Minibinder mutations against a DUF3558 domain-containing protein

The starting design is an 89-residue minibinder that lays its β-sheet against a helix, a loop and a short strand of the target, a DUF3558 domain-containing protein from a Vulcanimicrobiota bacterium. Every structure and outcome described here is computed, not measured.

Target sequence: MMRRIAGLLALLLSACTPPSPAPKDWHAIAGETDAWSSGSGTRLQEYRLTATPFSGGLQDLASQVTIDVLTRHRGARLEGSTPLQSCPGAAGVARFRLPGERRLDEAFSVRRGHAVRVTYVHPAGITGDPAALEAMKSSLCALTAGVPNQ

Starting binder sequence: MSKTLEKVIEELEKLAEENADDETHSITYEYKGFTLTSYLIEEDDSDEPPFYVFVLKDENGNIVEAGSADSLEDIGEVVVEVNEEYANQ

Structure prediction before any mutation:
Amino acid sequence: MMRRIAGLLALLLSACTPPSPAPKDWHAIAGETDAWSSGSGTRLQEYRLTATPFSGGLQDLASQVTIDVLTRHRGARLEGSTPLQSCPGAAGVARFRLPGERRLDEAFSVRRGHAVRVTYVHPAGITGDPAALEAMKSSLCALTAGVPNQ
Amino acid sequence: MSKTLEKVIEELEKLAEENADDETHSITYEYKGFTLTSYLIEEDDSDEPPFYVFVLKDENGNIVEAGSADSLEDIGEVVVEVNEEYANQ
Repeated sequence: MMRRIAGLLALLLSACTPPSPAPKDWHAIAGETDAWSSGSGTRLQEYRLTATPFSGGLQDLASQVTIDVLTRHRGARLEGSTPLQSCPGAAGVARFRLPGERRLDEAFSVRRGHAVRVTYVHPAGITGDPAALEAMKSSLCALTAGVPNQ
Repeated sequence: MSKTLEKVIEELEKLAEENADDETHSITYEYKGFTLTSYLIEEDDSDEPPFYVFVLKDENGNIVEAGSADSLEDIGEVVVEVNEEYANQ
């Protein structure tokens, strides 16, 4: 109810670009831009989309992403870094083990001078939620999806 | 501790000391074709001690290992262990 209204208002604030690429039926996180959650407690999942200026290639971004995640998450360890299979030439994904039996999947692409990044945090014991995985694909693989024109 | 590991740790500590006054607090270390980069991280408003972030790349620039560590000794162990695992493939 109130979260639906807030989510609709956020979409209206982005009127000159495609709507915010929230995972389907996830809830906007109060006080945060382009961040959503699903579940609670030990089943909590969080999804965040960012786009920031970036002038390097995809491999350079992979290095920056890895350092940024490890700096923000004490005790994290990289488990692997691969092309994003849904768009292997356009995006990569780095997967991290976090303390507390959690994982962080950082998916990223370089588009029109920007690093587009998705941060998906979830319990280690689950497969990724289809809503989050579809949102990730939509934001990173399509040429114009999820990244507003500057 | 093996002599190889002791030498790696000594080199890392030497590099860290050489960069102690540097704003970046970063080190770069080459080991058998791998390149290690490490950064000292200090958190604002935290009483917890600083920690290190490291990235280890192979000869082609691909990240083969990365994580956080509480000491350069731990990073040295990772560098040696990962290289040994790589050599067995």

The binder's fourth strand pairs with the target's backbone, Ala66 hydrogen bonding to target Leu78 and Ser68 to target Ala76. Binder Tyr39, Ile41, Val53 and Ile63 rest on the target helix at Ile67, Thr71, Leu70 and Thr66, respectively. Binder Glu65 and Asp70 form salt bridges with target Arg77 and Arg74. All mutations are in the binder, and each mutant is made from and compared with the baseline, the best design so far.

Val53Leu + Ser68Glu changes the valine on target Leu70 and the serine that hydrogen bonds to the backbone of target Gly75 and Ala76. Predicted affinity falls sharply, and no reliable binding mode emerges. Both side chains grow, so crowding is plausible, though either mutation could be responsible.

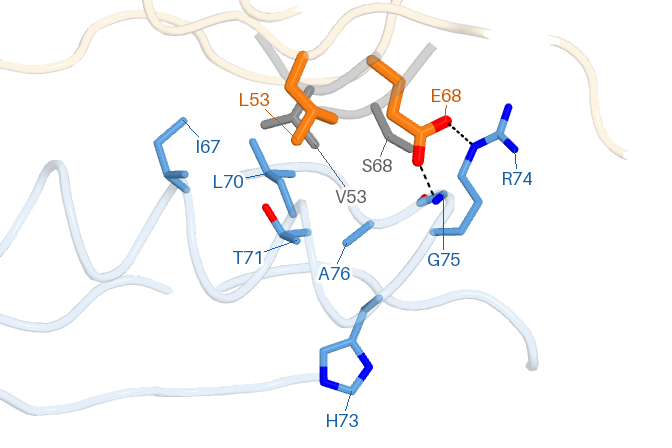
Val53Leu + Ser68Glu near target Leu70, Gly75 and Ala76, with old side chains in gray, new ones in orange and target residues in blue. The close-ups each come from a single predicted structure, whose polar contacts are dashed; a bond that most other predictions lack is treated as absent in the text.

Phe51Met + Val53Ala + Lys57Met replaces contacts with target Arg74 and Leu70 and a hydrogen bond to target Ser63, respectively. The calculation strongly disfavors this mutant and cannot place it confidently. Losing an aromatic ring, part of a hydrophobic contact and a hydrogen bond donor together probably leaves too little to hold it.

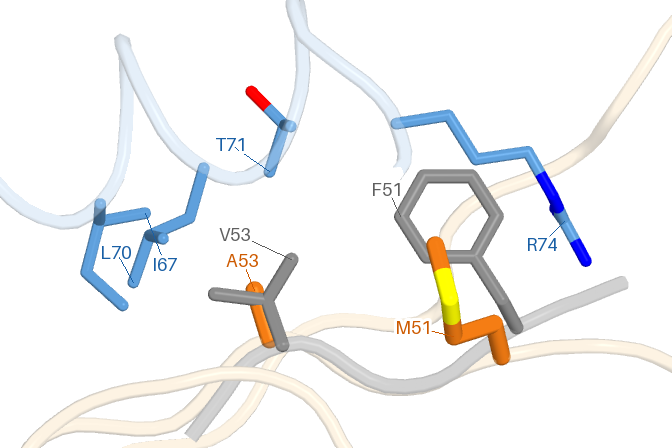
Phe51Met and Val53Ala near target Leu70, Thr71 and Arg74.

Thr4Glu + Glu65Asp alters a first-helix residue with no steady target contact and shortens the acid paired with target Arg77. The modelled interaction gets stronger, and this mutant becomes the baseline. Asp65 keeps the salt bridge, while Glu4 stays off the interface. A shorter side chain may suit position 65, but the contacts do not explain the gain.

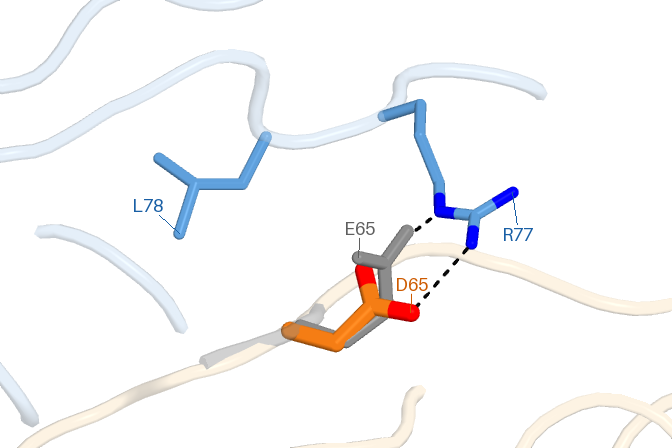
Glu65Asp beside target Arg77 and Leu78.

Tyr39Arg + Phe54Arg + Gly61Ser replaces the rings lying against target Ile67 and Arg77, plus a loop glycine whose backbone bonds to target Gln59. Predicted affinity is essentially unchanged, so the baseline stays. Arg39 only grazes target Ile67 and Thr71, Arg54 puts a positive charge near target Arg77, and Ser61 keeps the backbone bond. Neither ring seems essential.

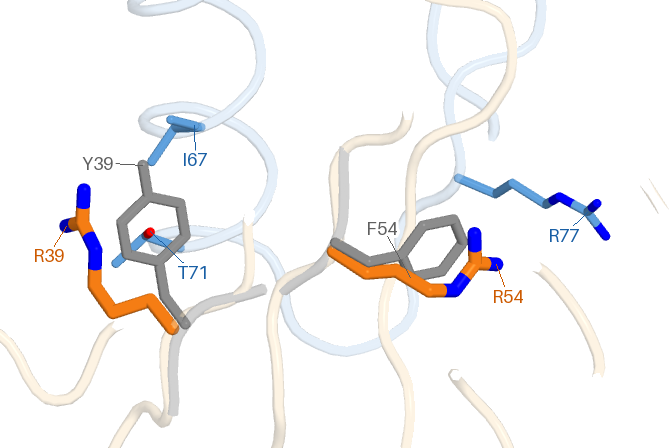
Tyr39Arg and Phe54Arg with target Ile67, Thr71 and Arg77.

Phe51Val + Ala66Phe changes the ring on target Arg74 and the alanine that both pairs with and touches target Leu78. It is predicted to destabilize the complex severely, and no dependable placement is found. A phenylalanine may not fit where the strands meet, and valine would cover less of the arginine.

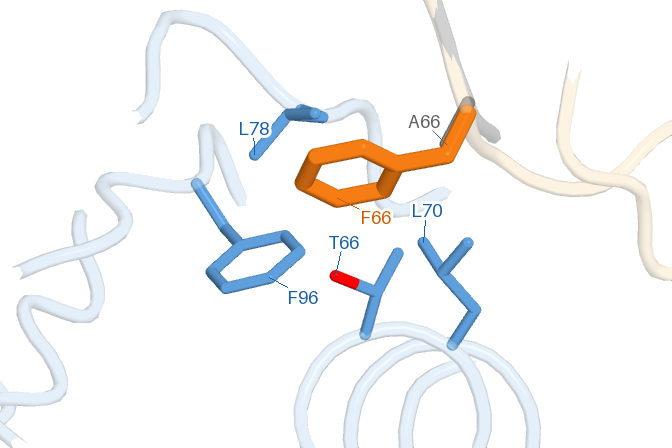
Ala66Phe, laid onto the baseline's pose, near target Thr66, Leu70, Leu78 and Phe96.

Asp65Trp + Val78Gln replaces the acid bridging to target Arg77 and a second-helix valine that brushes the same arginine. Predicted affinity is lower. Neither new residue holds a steady target contact, and the backbone bond from binder Ala66 to target Leu78 is lost, as is the bond from binder Ser68 to target Gly75. Binder Val55 gains contact with target Thr66 and Ile67, while binder Ile63 moves from target Thr66 to Ala62. The binder appears to shift at the expense of strand pairing.

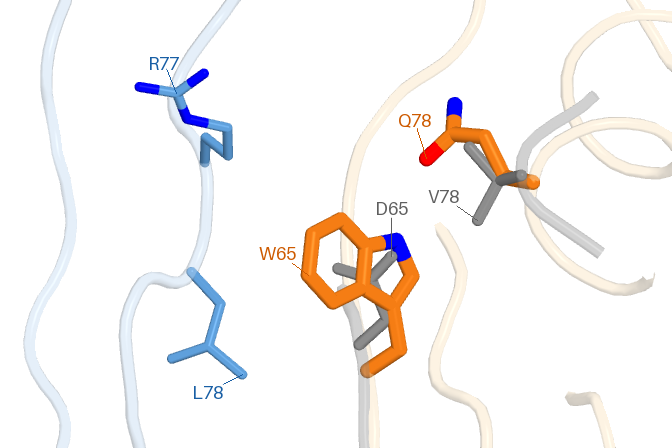
Asp65Trp + Val78Gln near target Arg77 and Leu78.

Phe54Lys + Ala66Gly removes the ring on target Arg77 and the methyl group on target Leu78. The modelled interaction is about as strong as before, and the baseline is retained. Gly66 preserves the backbone bond, binder Ile63 now reaches target Leu78, and Lys54 lightly touches target Leu70. The salt bridges from binder Asp65 and Asp70 both disappear, which suggests that they matter less than the strand pairing.

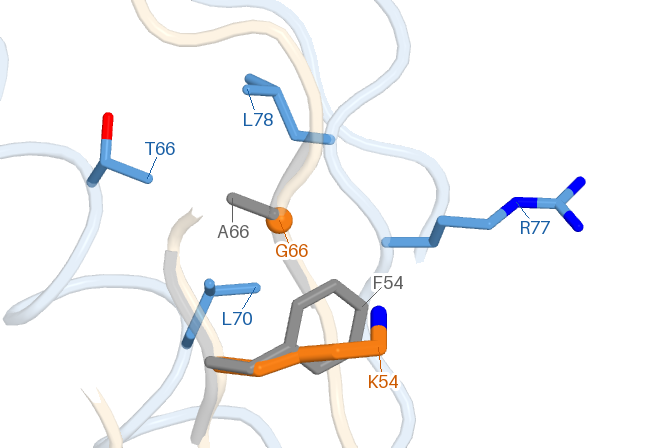
Phe54Lys + Ala66Gly with target Leu70, Arg77 and Leu78.

Val53Leu + Ile63Val enlarges the side chain on target Leu70 and trims the one on target Thr66. The modelled interaction gets much weaker. Leu53 still meets target Leu70, and Val63 lies against target Leu78, but binder Ile41 leaves target Thr71 and binder Ser68 loses its bonds to target Gly75 and Ala76. The longer leucine may prop this end of the interface open, although its effect is not isolated.

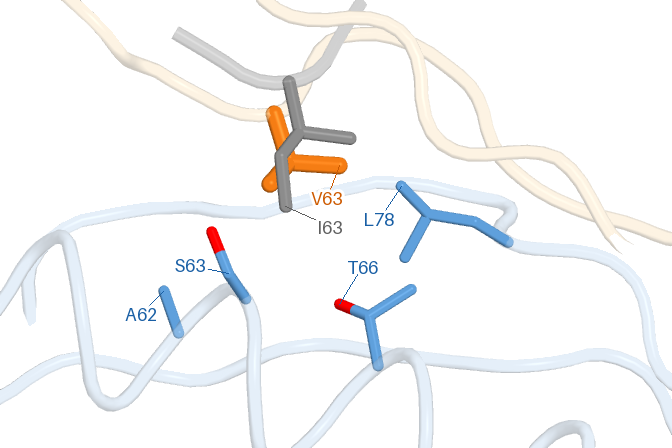
Ile63Val among target Ala62, Ser63, Thr66 and Leu78.

Gly67Ala + Val78Ala changes a fourth-strand glycine that skims target Leu70, Ala76 and Arg77, along with the valine brushing target Arg77. Predicted affinity rises, and both mutations enter the baseline. Ala67 sits against target Arg77, while Ala78 has no steady target contact. The added methyl may fill a small gap and stiffen the strand, perhaps helped by the smaller residue at binder position 78.

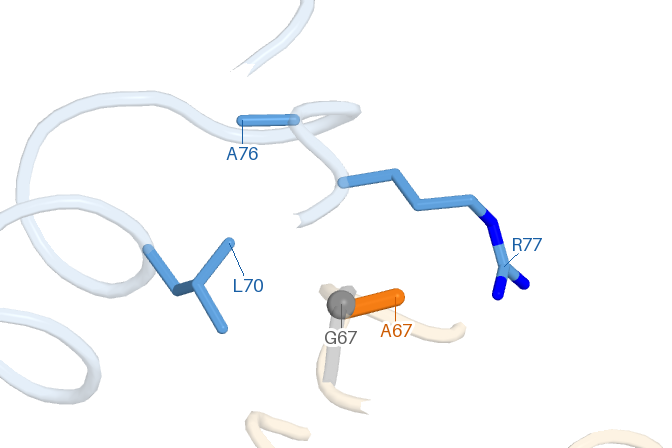
Gly67Ala beside target Leu70, Ala76 and Arg77.

Pro50Met + Ala66Arg replaces a loop proline in slight contact with target Arg74 and the alanine on target Leu78. The pair is heavily disfavored by the calculation, which yields no trustworthy arrangement. Arginine would bring bulk and charge to a hydrophobic spot, and losing the proline could also loosen the loop.

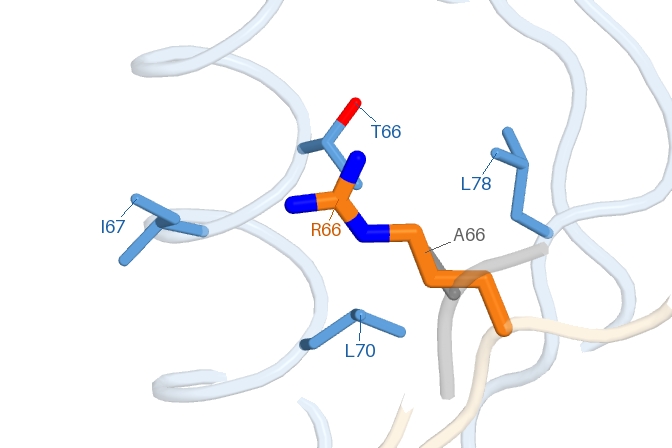
Ala66Arg near target Thr66, Ile67, Leu70 and Leu78.

Phe51Glu + Phe54Leu changes two third-strand rings, which in this baseline lie against target Thr71 and Arg74 and just reach target Leu70, respectively. Predicted affinity is far lower, and the binder's position becomes uncertain. Since position 54 has tolerated arginine and lysine, Phe51Glu is the likelier cause. An acid could pair with target Arg74, but apparently cannot stand in for the ring's broad surface.

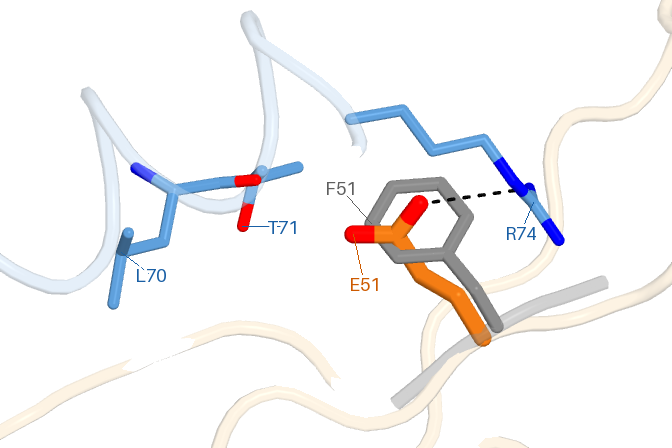
Phe51Glu near target Leu70, Thr71 and Arg74.

Ala66Ile + Ser68Phe replaces the two small residues that pair with target Leu78 and Ala76, the serine also bonding to target Gly75. A large destabilization of the complex is predicted, with no well-defined binding mode. The added bulk probably keeps the backbones apart, and phenylalanine lacks the serine's hydroxyl.

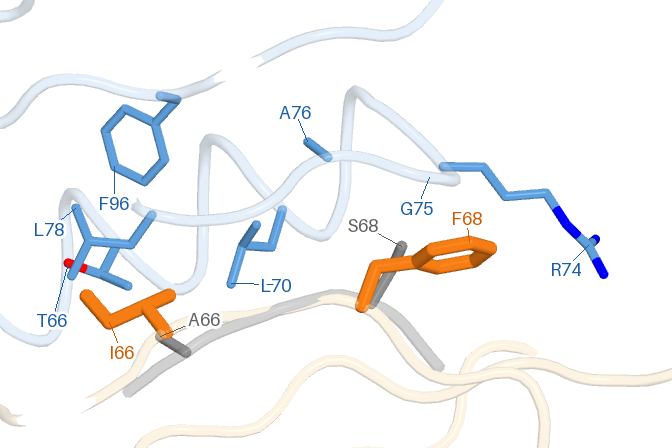
Ala66Ile + Ser68Phe, laid onto the baseline's pose, near target Leu70, Gly75, Ala76 and Leu78.

Val53Ala + Ala66Leu shrinks the residue on target Leu70 and enlarges the one on target Leu78. The modelled interaction gets far weaker, and the binder finds no convincing position. Volume removed at one site does not seem to make room at the other. Like the other enlargements of binder Ala66, this one is consistent with a tight space beside the paired strands.

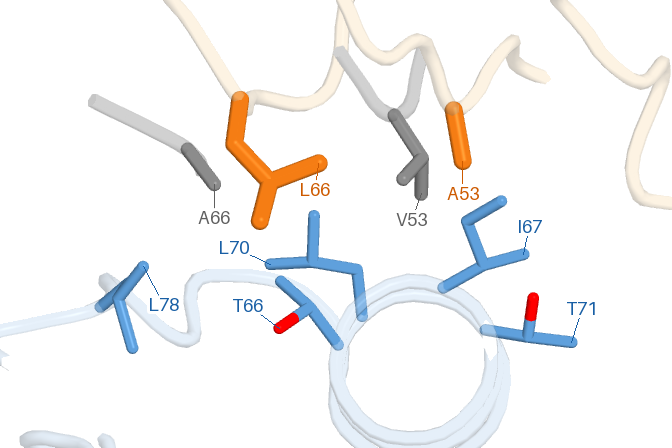
Val53Ala + Ala66Leu near target Thr66, Leu70 and Leu78.

Asp45Glu + Asp65Ser + Ala69Val changes the acid paired with target Arg77 and two residues without steady target contacts, one in a loop and one in the fourth strand. It is predicted to stabilize the complex, and all three mutations are carried forward. None of the new residues touches the target steadily, so that salt bridge is evidently dispensable. Binder Ser68 gains contact with target Leu70 and Gly75, giving up one hydrogen bond to target Ala76 but keeping the backbone pairing. Valine's preference for strands might help it settle, though no single mutation can be credited.

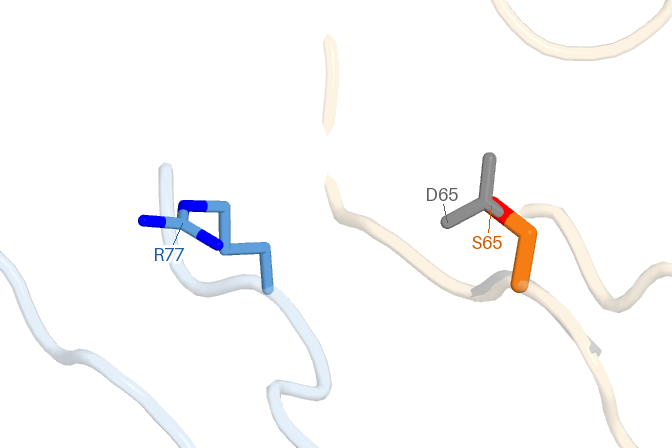
Asp65Ser beside target Arg77.

Pro49Trp + Asn62Ser + Ile63Asn alters three loop residues: the proline's backbone bonds to target Arg74, the asparagine bonds to target Gln59, and the isoleucine touches target Thr66 and Leu78. Predicted affinity falls. Trp49 retains the backbone bond, but binder Ser62 and Asn60 no longer engage target Gln59, and Asn63 touches only target Leu78. Binder Ser68 trades close contact with target Arg74 and Gly75 for hydrogen bonds to the backbone of target Leu70, His73 and Ala76. These seem not to offset the weaker hold on the target helix.

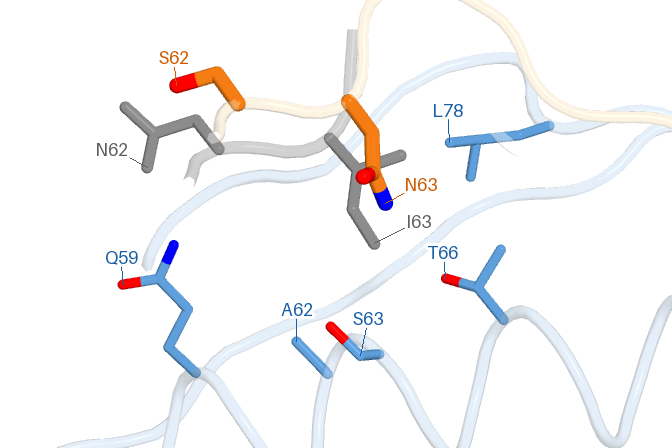
Asn62Ser and Ile63Asn near target Gln59, Thr66 and Leu78.

Asn60Thr + Ala67Ile changes a loop residue whose backbone bonds to target Gln59 and the alanine against target Arg77. The calculation disfavors it by a wide margin. Both contacts persist, and binder Glu81 even gains a salt bridge to target Arg77, so the contacts offer no clear explanation. Isoleucine may be too large for a place that accepts alanine.

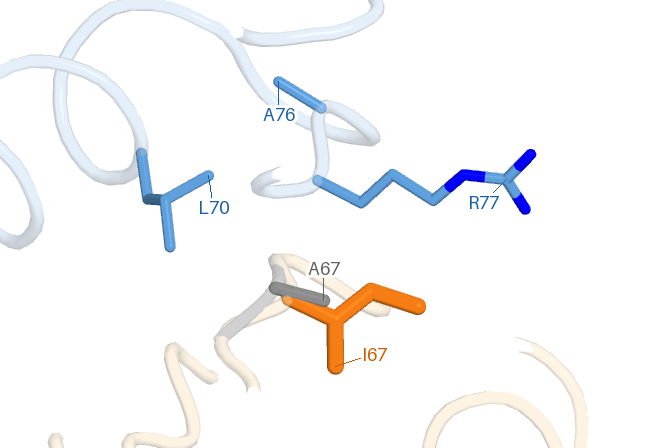
Ala67Ile beside target Leu70, Ala76 and Arg77.

The best design overall is the baseline reached with Asp45Glu + Asp65Ser + Ala69Val. Relative to the start, it carries Thr4Glu + Asp45Glu + Glu65Ser + Gly67Ala + Ala69Val + Val78Ala. Its predicted affinity is far higher, and its interface is modelled with confidence.

Final binder sequence: MSKELEKVIEELEKLAEENADDETHSITYEYKGFTLTSYLIEEDESDEPPFYVFVLKDENGNIVSAASVDSLEDIGEAVVEVNEEYANQ

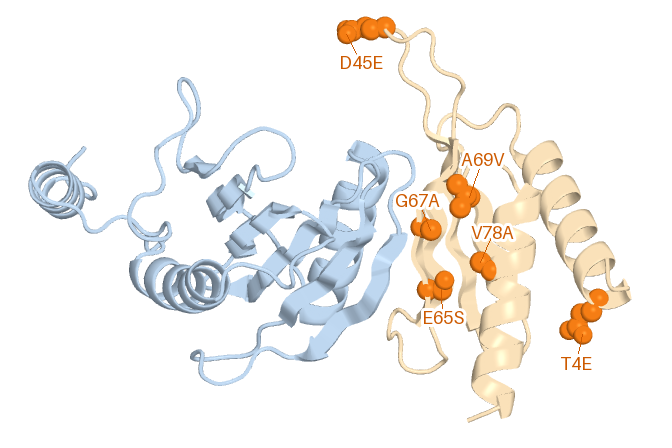
The whole final complex, with the target in pale blue, the binder in pale orange and side chains that differ from the start as orange spheres.

Against this target, the predictions favor a binder strand that pairs closely with target Ala76 and Leu78 and carries small side chains. That means alanine at binder position 66 (glycine is tolerated), alanine at 67 against target Arg77, and serine at 68 beside the target loop. Around the strand, they favor aromatic Phe51 on target Thr71 and Arg74, medium-sized Val53 on target Leu70, and hydrophobic Ile63 on target Thr66 and Leu78. The best design also keeps binder Ile41 on target Thr71, and hydrogen bonds from binder Lys57 to target Ser63 and from binder Asn60 and Asn62 to target Gln59.

Binder positions 39 and 54 appear more forgiving, and position 65 does well with serine, without a salt bridge. The calculations argue against bulk at binder positions 65 to 68, replacing Phe51, and resizing Val53. Because every mutant combines mutations, these preferences are inferred from patterns, the most consistent being the need for a small residue at binder position 66.